A minibinder against the lipoprotein GfcB

The starting design is an 80-residue minibinder that rests its second helix and neighbouring strands against GfcB (YjbF), a group 4 capsule polysaccharide lipoprotein from Litorivita pollutaquae.

Target: MKDGRAMITKYGVWVVVAAAGLMLASCGNSPTRTDANKKLAVGVLQSVGLGPKAPPAPSEAQQIAGAMVEKTGDLRMVRIPQRDVAAAIYPVQRNQGVRLWASADQRGFYFRDGMLVATRGLGGDLMQAEVRQSLAHVTSRRSGRALRVHRYLTGDNQPDLRRVNCRITPMGQEAVRYAAMSAQTVKMRETCEGGETRFENVYWVSASGKIVRSVQWQGDMGGMIEFIDIRN

Starting binder: MYITLYIKRNKDNPDLYDLIIEDSDEPVDDDDDDKKKFKELKAQGSPIFIVTKDEAEEIADFLKDHYDLDDDQVVIKDLD

Structure prediction before any mutation:
Amino acid sequence: MKDGRAMITKYGVWVVVAAAGLMLASCGNSPTRTDANKKLAVGVLQSVGLGPKAPPAPSEAQQIAGAMVEKTGDLRMVRIPQRDVAAAIYPVQRNQGVRLWASADQRGFYFRDGMLVATRGLGGDLMQAEVRQSLAHVTSRRSGRALRVHRYLTGDNQPDLRRVNCRITPMGQEAVRYAAMSAQTVKMRETCEGGETRFENVYWVSASGKIVRSVQWQGDMGGMIEFIDIRN
Amino acid sequence: MYITLYIKRNKDNPDLYDLIIEDSDEPVDDDDDDKKKFKELKAQGSPIFIVTKDEAEEIADFLKDHYDLDDDQVVIKDLD
């Protein structure tokens, strides 16, 4: 086959693609610009392989940036002050109105319309939460009362159900600006108690009923977790 | 805390930038050695990301808010 196009593909495409490799592969990611970023990082490490010492571990700022760049869709910040943790999370799955969001280190956060209903990988995980009544009041930006049921596991894998009664109250208008996100909201407070369980959630809710920022109780181990939309 | 985002046009795609992030406890020197610093960070194995300029700005804004920093504590340095 006498084809001039074979020389173009031989020089430009073959060399670049073959050199990169996906040695830092992230599970579950589609081939995108994220793959190019990983290939570039591997190429840099290979170019300094004769350096005096192993490359330093990425800083938190570098890990945050990596998570933000790897995903082209929605991003949410998670801050867990009780554990001194801050990470970006991105949607990975949706099942029947519940969205799973994950961090780069594979911690999972399950939301129904922005309200936390489960966690995975935090320790003392919230296995499930029944939040329908709370969600209705919060997303409509109306006052009301709600029953919540939270399900946890004890250290010996026994069920631990916590029933709490909640009062939801609008606290006034507030603009939320965070990174590239900007929204006019009503701040919603949810005060919950039942037995020895007591917590207060806060939600910033747009006119369309979207929770763009929140502070939500995960459980005894995670405490209060802050969620903020970065990109939506 | 100080965070510097060094950006340089990507050789293979001029609409994109190579991004290296440096964080330190001390202010970054403002003289003309930014290109030298980029090369040093790359040689040390700092992660390099491929971003648009808007994405670099989005990252800078997020890091500023995340760490509760002033505007002069998070800067983008364009090497082009």

The binder's Phe49, Val51, Ile59, Phe62, Leu63 and His66 lie along the target helix spanning Glu60 to Val69, with Phe62 also reaching the target's Tyr178, Ala179 and Ile230. Hydrogen bonds link binder Ile21, Asp23, Ile50 and Tyr67 to target Gln62, Ser59, Asn37 and Glu60, respectively. All structures and binding outcomes here come from computed predictions, not measurements. Every substitution is made in the binder, on the running best.

Valine 51 to threonine, with glutamate 55 to aspartate, leaves predicted binding about the same. On the third strand, threonine resembles valine in shape and keeps its contact with the target's Val69. In the second helix, Asp55 gains a salt bridge to target Lys71 as the pose shifts, without net benefit. Neither substitution is kept.

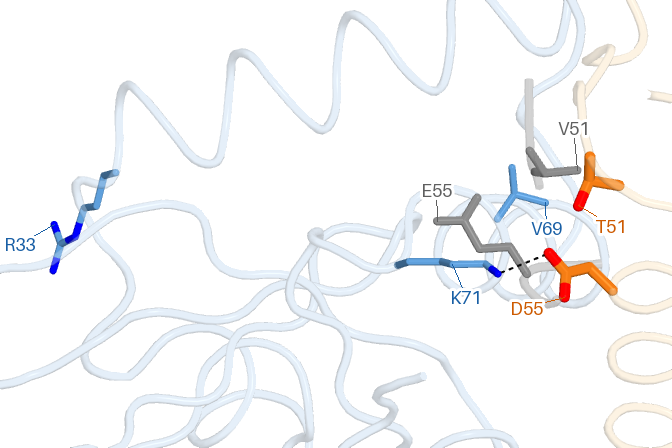
Valine 51 to threonine and glutamate 55 to aspartate near target Arg33, Val69 and Lys71, with old side chains gray, new ones orange and target residues blue. Only one of the repeated predictions is pictured each time, with dashes for its possible hydrogen bonds; the description keeps to bonds found in a majority of the models.

Leucine 63 to proline also ranks about level. Leucine sits against the target's Ala61 and Ile64, whereas proline, which tends to disrupt helices, meets target Leu45 in a different pose. The tie therefore says little about tolerance for proline in the original arrangement. Leucine stays.

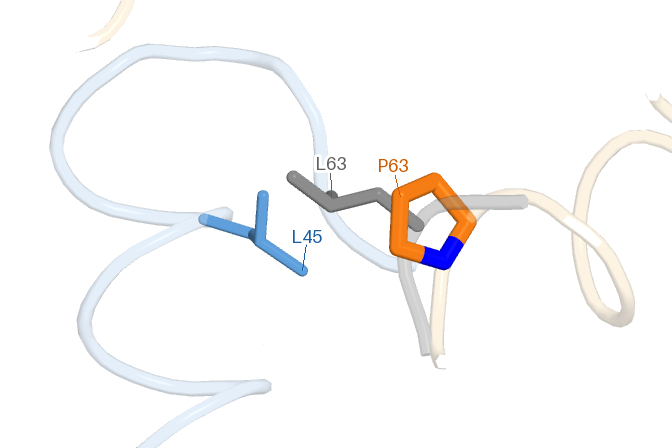
Leucine 63 to proline beside target Leu45, with the old binder overlaid on the new pose.

With glutamate 58 to methionine and aspartate 65 to phenylalanine, the modelled interface improves. Both acids in the second helix only grazed the target. In a shifted pose, Met58 reaches the target's Met68, Leu75, Ala179, Ile230 and Arg231, while Phe65 covers its Met77, Val78, Arg79, Ala86 and Ile228. These largely nonpolar patches probably suit hydrophobic side chains better than charges, though this variant cannot apportion the credit. It becomes the running best.

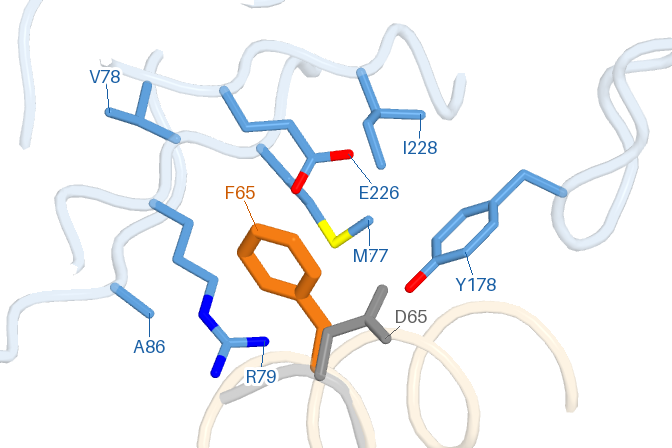
Aspartate 65 to phenylalanine near target Met77, Val78, Arg79 and Ile228, with the old binder overlaid on the new pose.

Isoleucine 59 to lysine, together with histidine 66 to asparagine, ranks far lower. Ile59 had rested on the target's Ala65 and Met68, and His66 on its Ile64 and Ala86, but the variant finds no reliable placement. A charge on nonpolar surface or a shortened reach at 66 could be responsible. Both are discarded.

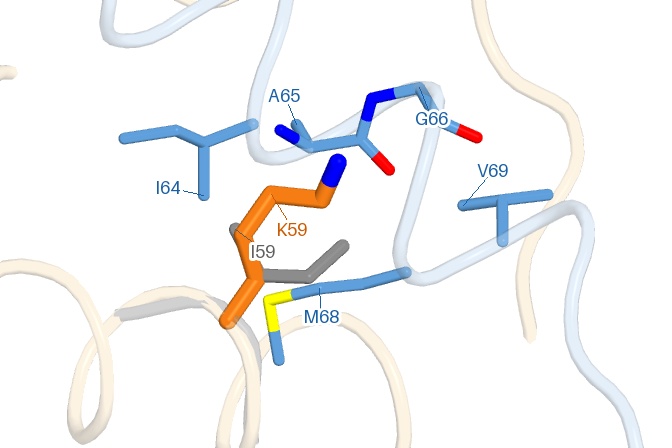
Isoleucine 59 to lysine near target Ala65 and Met68, with the variant placed in the earlier pose.

Isoleucine 3 to valine has essentially no predicted effect. This first-strand residue only brushes the target's Ala61, and the smaller valine makes no consistent contact, so there seems little to lose. The running best is unchanged.

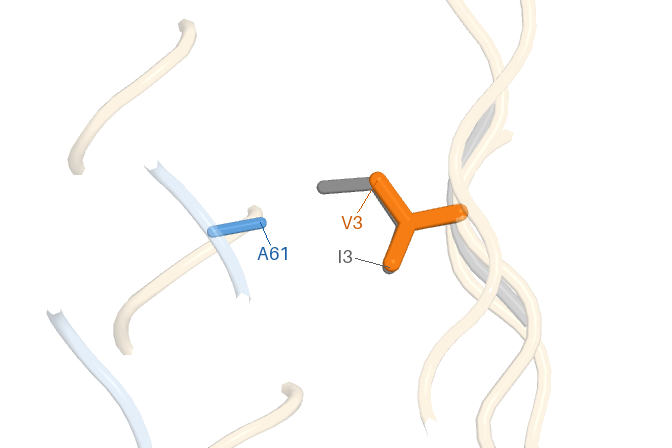
Isoleucine 3 to valine near target Ala61.

The ranking also holds steady for isoleucine 3 to leucine. Leucine likewise skims target Ala61, while binder Phe62 picks up target Ile230 and binder Phe65 lets go of target Ala86. Position 3 looks peripheral, and isoleucine remains.

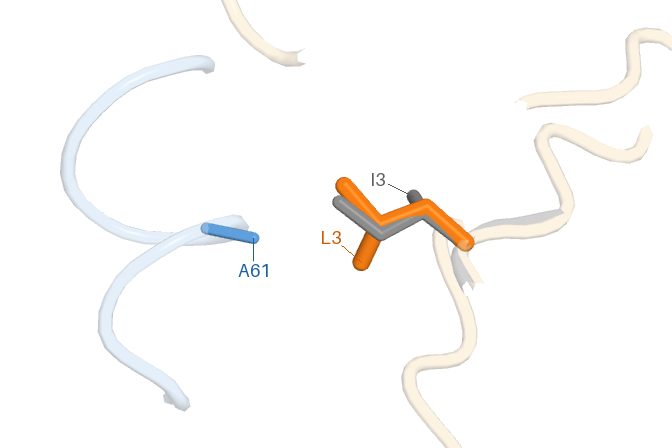
Isoleucine 3 to leucine near target Ala61, with the old binder overlaid on the new pose.

Predicted binding is stronger with histidine 66 to lysine. Lysine preserves the packing against the target's Ile64 and Ala86 and adds a hydrogen bond to the Ala86 backbone. Its flexible carbon chain can lie on nonpolar surface while its amine reaches a backbone oxygen, plausibly outweighing the packing that binder Tyr67 loses with target Glu60. Lys66 is carried forward.

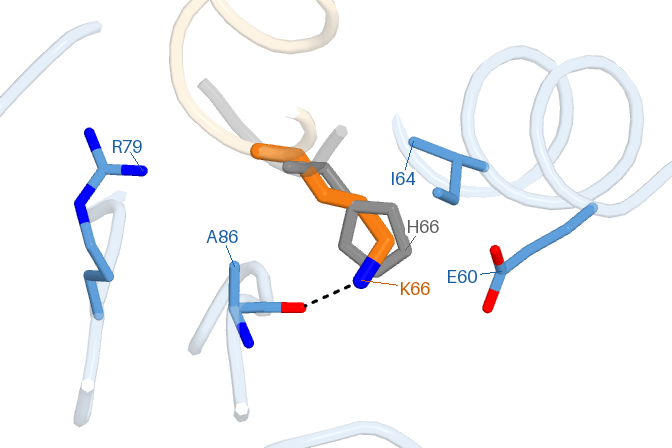
Histidine 66 to lysine among target Glu60, Ile64, Arg79 and Ala86.

Proline 47 to tyrosine plus methionine 58 to threonine has a negative predicted effect. In its loop, Tyr47 keeps the target's Pro58 but loses Gln62. The short Thr58 touches only target Ile230, where methionine spanned Met68, Leu75, Ala179 and Arg231. Either loss might matter, and neither substitution is retained.

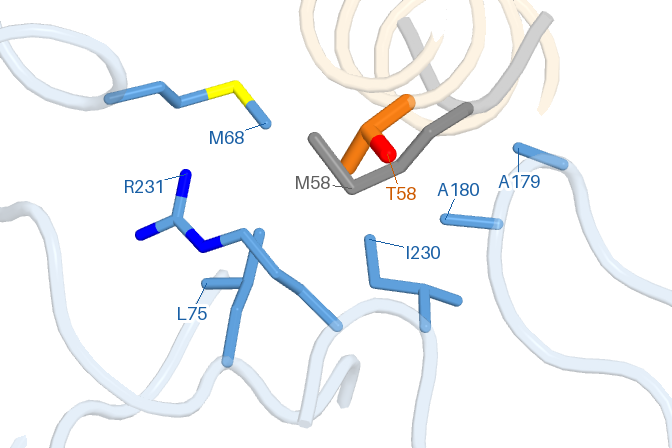
Methionine 58 to threonine near target Met68, Leu75, Ala179, Ile230 and Arg231.

When glutamate 55 to leucine accompanies phenylalanine 65 to aspartate, the modelled interface deteriorates sharply. In the running best, Glu55 forms a salt bridge with the target's Arg33, and Phe65 covers the target strand around Val78. The variant removes both the charge partner and the ring, and its docking becomes uncertain. It is set aside.

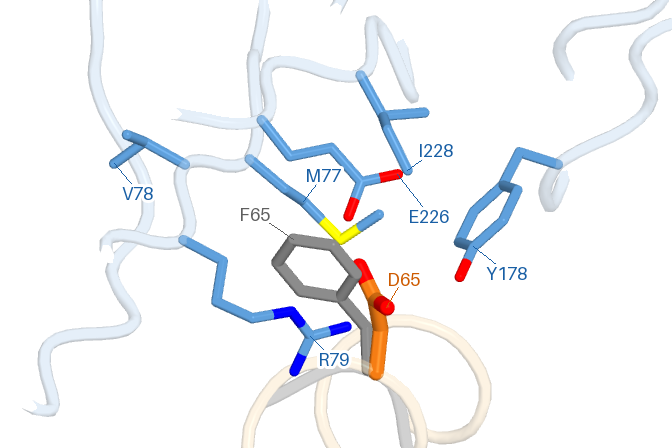
Phenylalanine 65 to aspartate near target Met77, Val78 and Arg79, with the variant placed in the earlier pose.

Aspartate 61 to glutamate ranks far higher. This second-helix residue stays against the target's Tyr178 and exchanges a hydrogen bond to the Ala179 backbone for packing on Ile230. Binder Tyr67 also regains its packing on target Glu60. The charge is unchanged, so the extra methylene's reach is the likely benefit, although the gain is large for such modest contact changes. Glu61 joins the running best.

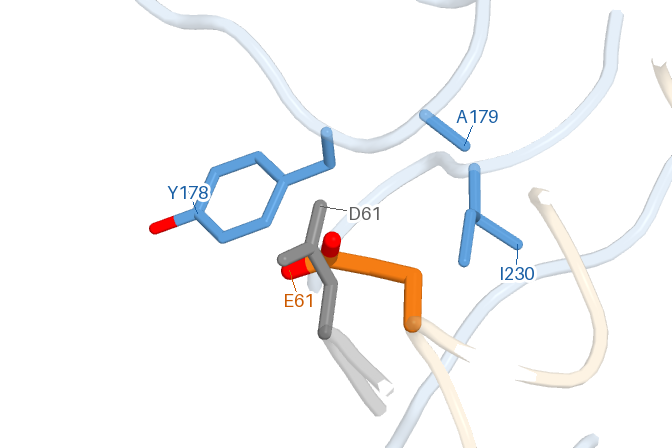
Aspartate 61 to glutamate beside target Tyr178, Ala179 and Ile230.

Predicted binding is much weaker for phenylalanine 62 to threonine with leucine 63 to arginine. Phe62 had nestled among the target's Ile64, Met68, Met77, Ala87 and Ala88, with Leu63 alongside on target Ala61 and Ile64. No dependable pose emerges. Shrinking the ring and adding a charge probably both suit this hydrophobic centre poorly, but their effects cannot be separated. The pair is dropped.

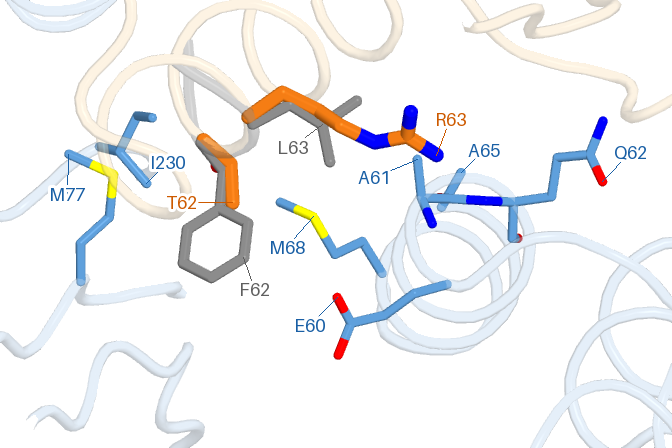
Phenylalanine 62 to threonine and leucine 63 to arginine near target Ala61, Met68 and Met77, with the variant placed in the earlier pose.

On its own, phenylalanine 65 to aspartate has a strongly negative predicted effect. Packing on the target's Met77, Val78, Arg79 and Ile228 disappears, as does a backbone hydrogen bond to Arg79, leaving a hydrogen bond to target Tyr178. The pose shifts, and binder Glu61 loses target Ile230. This isolates the value of Phe65, probably its broad nonpolar face, and it stays.

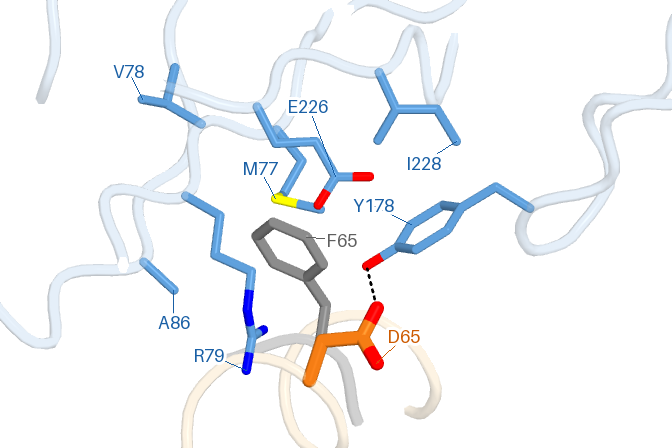
Phenylalanine 65 to aspartate among target Met77, Val78, Arg79, Tyr178 and Ile228.

Leucine 16 to glutamine, combined with lysine 66 to arginine, ranks much lower. The loop residue 16 loses its contact with the target's Arg33. Arg66 gains a salt bridge to target Glu60 but gives up Ile64 and the hydrogen bond to Ala86, and binder Ile50 loses its backbone bond to target Asn37. The new charge pair apparently cannot compensate, and neither substitution is kept.

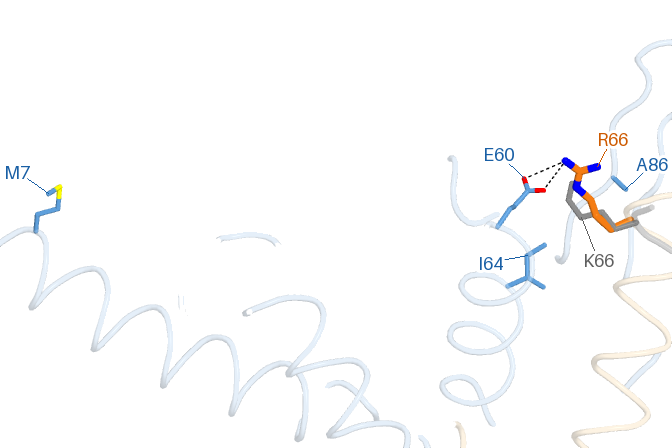
Lysine 66 to arginine near target Glu60, Ile64 and Ala86.

The modelled interface deteriorates with glutamate 55 to serine. Short and uncharged, serine cannot maintain the salt bridge to the target's Arg33. The pose shifts and the bond between binder Ile50 and target Asn37 disappears, suggesting that the acid helps hold this edge in place. Glu55 remains.

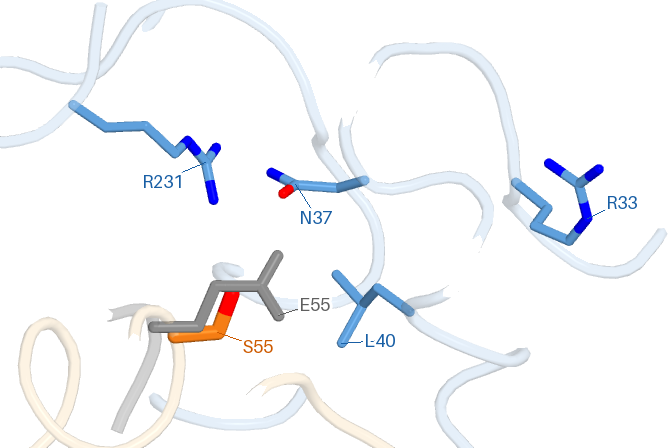
Glutamate 55 to serine near target Arg33 and Asn37.

Isoleucine 59 to phenylalanine makes predicted binding far weaker. The ring keeps the target's Met68 but trades Ala65 for Val69. As the pose shifts, binder Glu61 loses target Tyr178 and Ile230, and binder Leu63 loses target Ile64. The larger side chain seems to displace the helix, so hydrophobicity alone appears insufficient here. Isoleucine is retained.

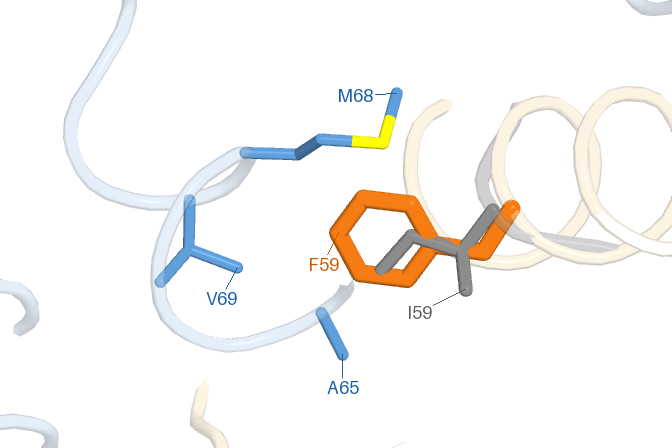
Isoleucine 59 to phenylalanine against target Ala65, Met68 and Val69.

For phenylalanine 49 to glutamate with tyrosine 67 to glutamine, the predicted effect is large and negative. Phe49 lay over the target's Ala65 and Gly66, whose small size leaves room for a ring, and Tyr67 both leaned on and hydrogen-bonded to target Glu60. Their replacements make only glancing contact, and binder Ile50 again loses its bond to target Asn37. Either ring's removal could explain the decline, and both are kept in place.

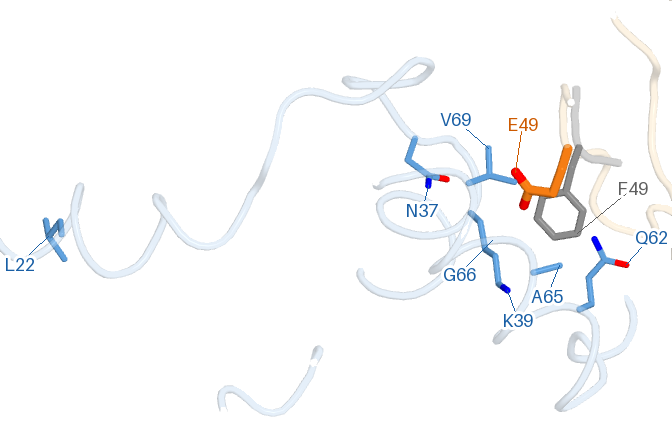
Phenylalanine 49 to glutamate near target Ala65, Gly66 and Val69.

The best design overall carries Met58, Glu61, Phe65 and Lys66, all in the second helix. It ranks far higher than the start, and its interface is predicted with confidence.

Final binder: MYITLYIKRNKDNPDLYDLIIEDSDEPVDDDDDDKKKFKELKAQGSPIFIVTKDEAEMIAEFLKFKYDLDDDQVVIKDLD

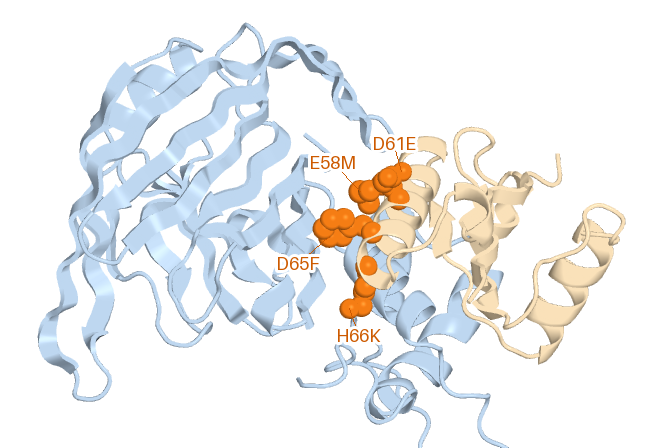
The final complex, with the target pale blue, the binder pale orange and side chains that differ from the start as orange spheres.

The predictions favor a closely fitted hydrophobic face covering the target's Ile64, Ala65 and Met68 and its neighbouring strands. Single substitutions support binder Phe65 over aspartate and the compact Ile59 over phenylalanine. Paired substitutions suggest, less directly, keeping aromatic rings at 49, 62 and 67, methionine at 58, and leucine at 16 and 63.

Around that core, the predictions favor long charged side chains with specific partners: binder Glu55 pairing with target Arg33, Glu61 reaching target Tyr178 and Ile230, and Lys66 bonding to the backbone of target Ala86. They argue against charges on the nonpolar centre, extra bulk at 59, shortening side chains that span it, and disturbing the backbone bond from binder Ile50 to target Asn37. A new salt bridge offers no assured gain, especially when it costs existing packing.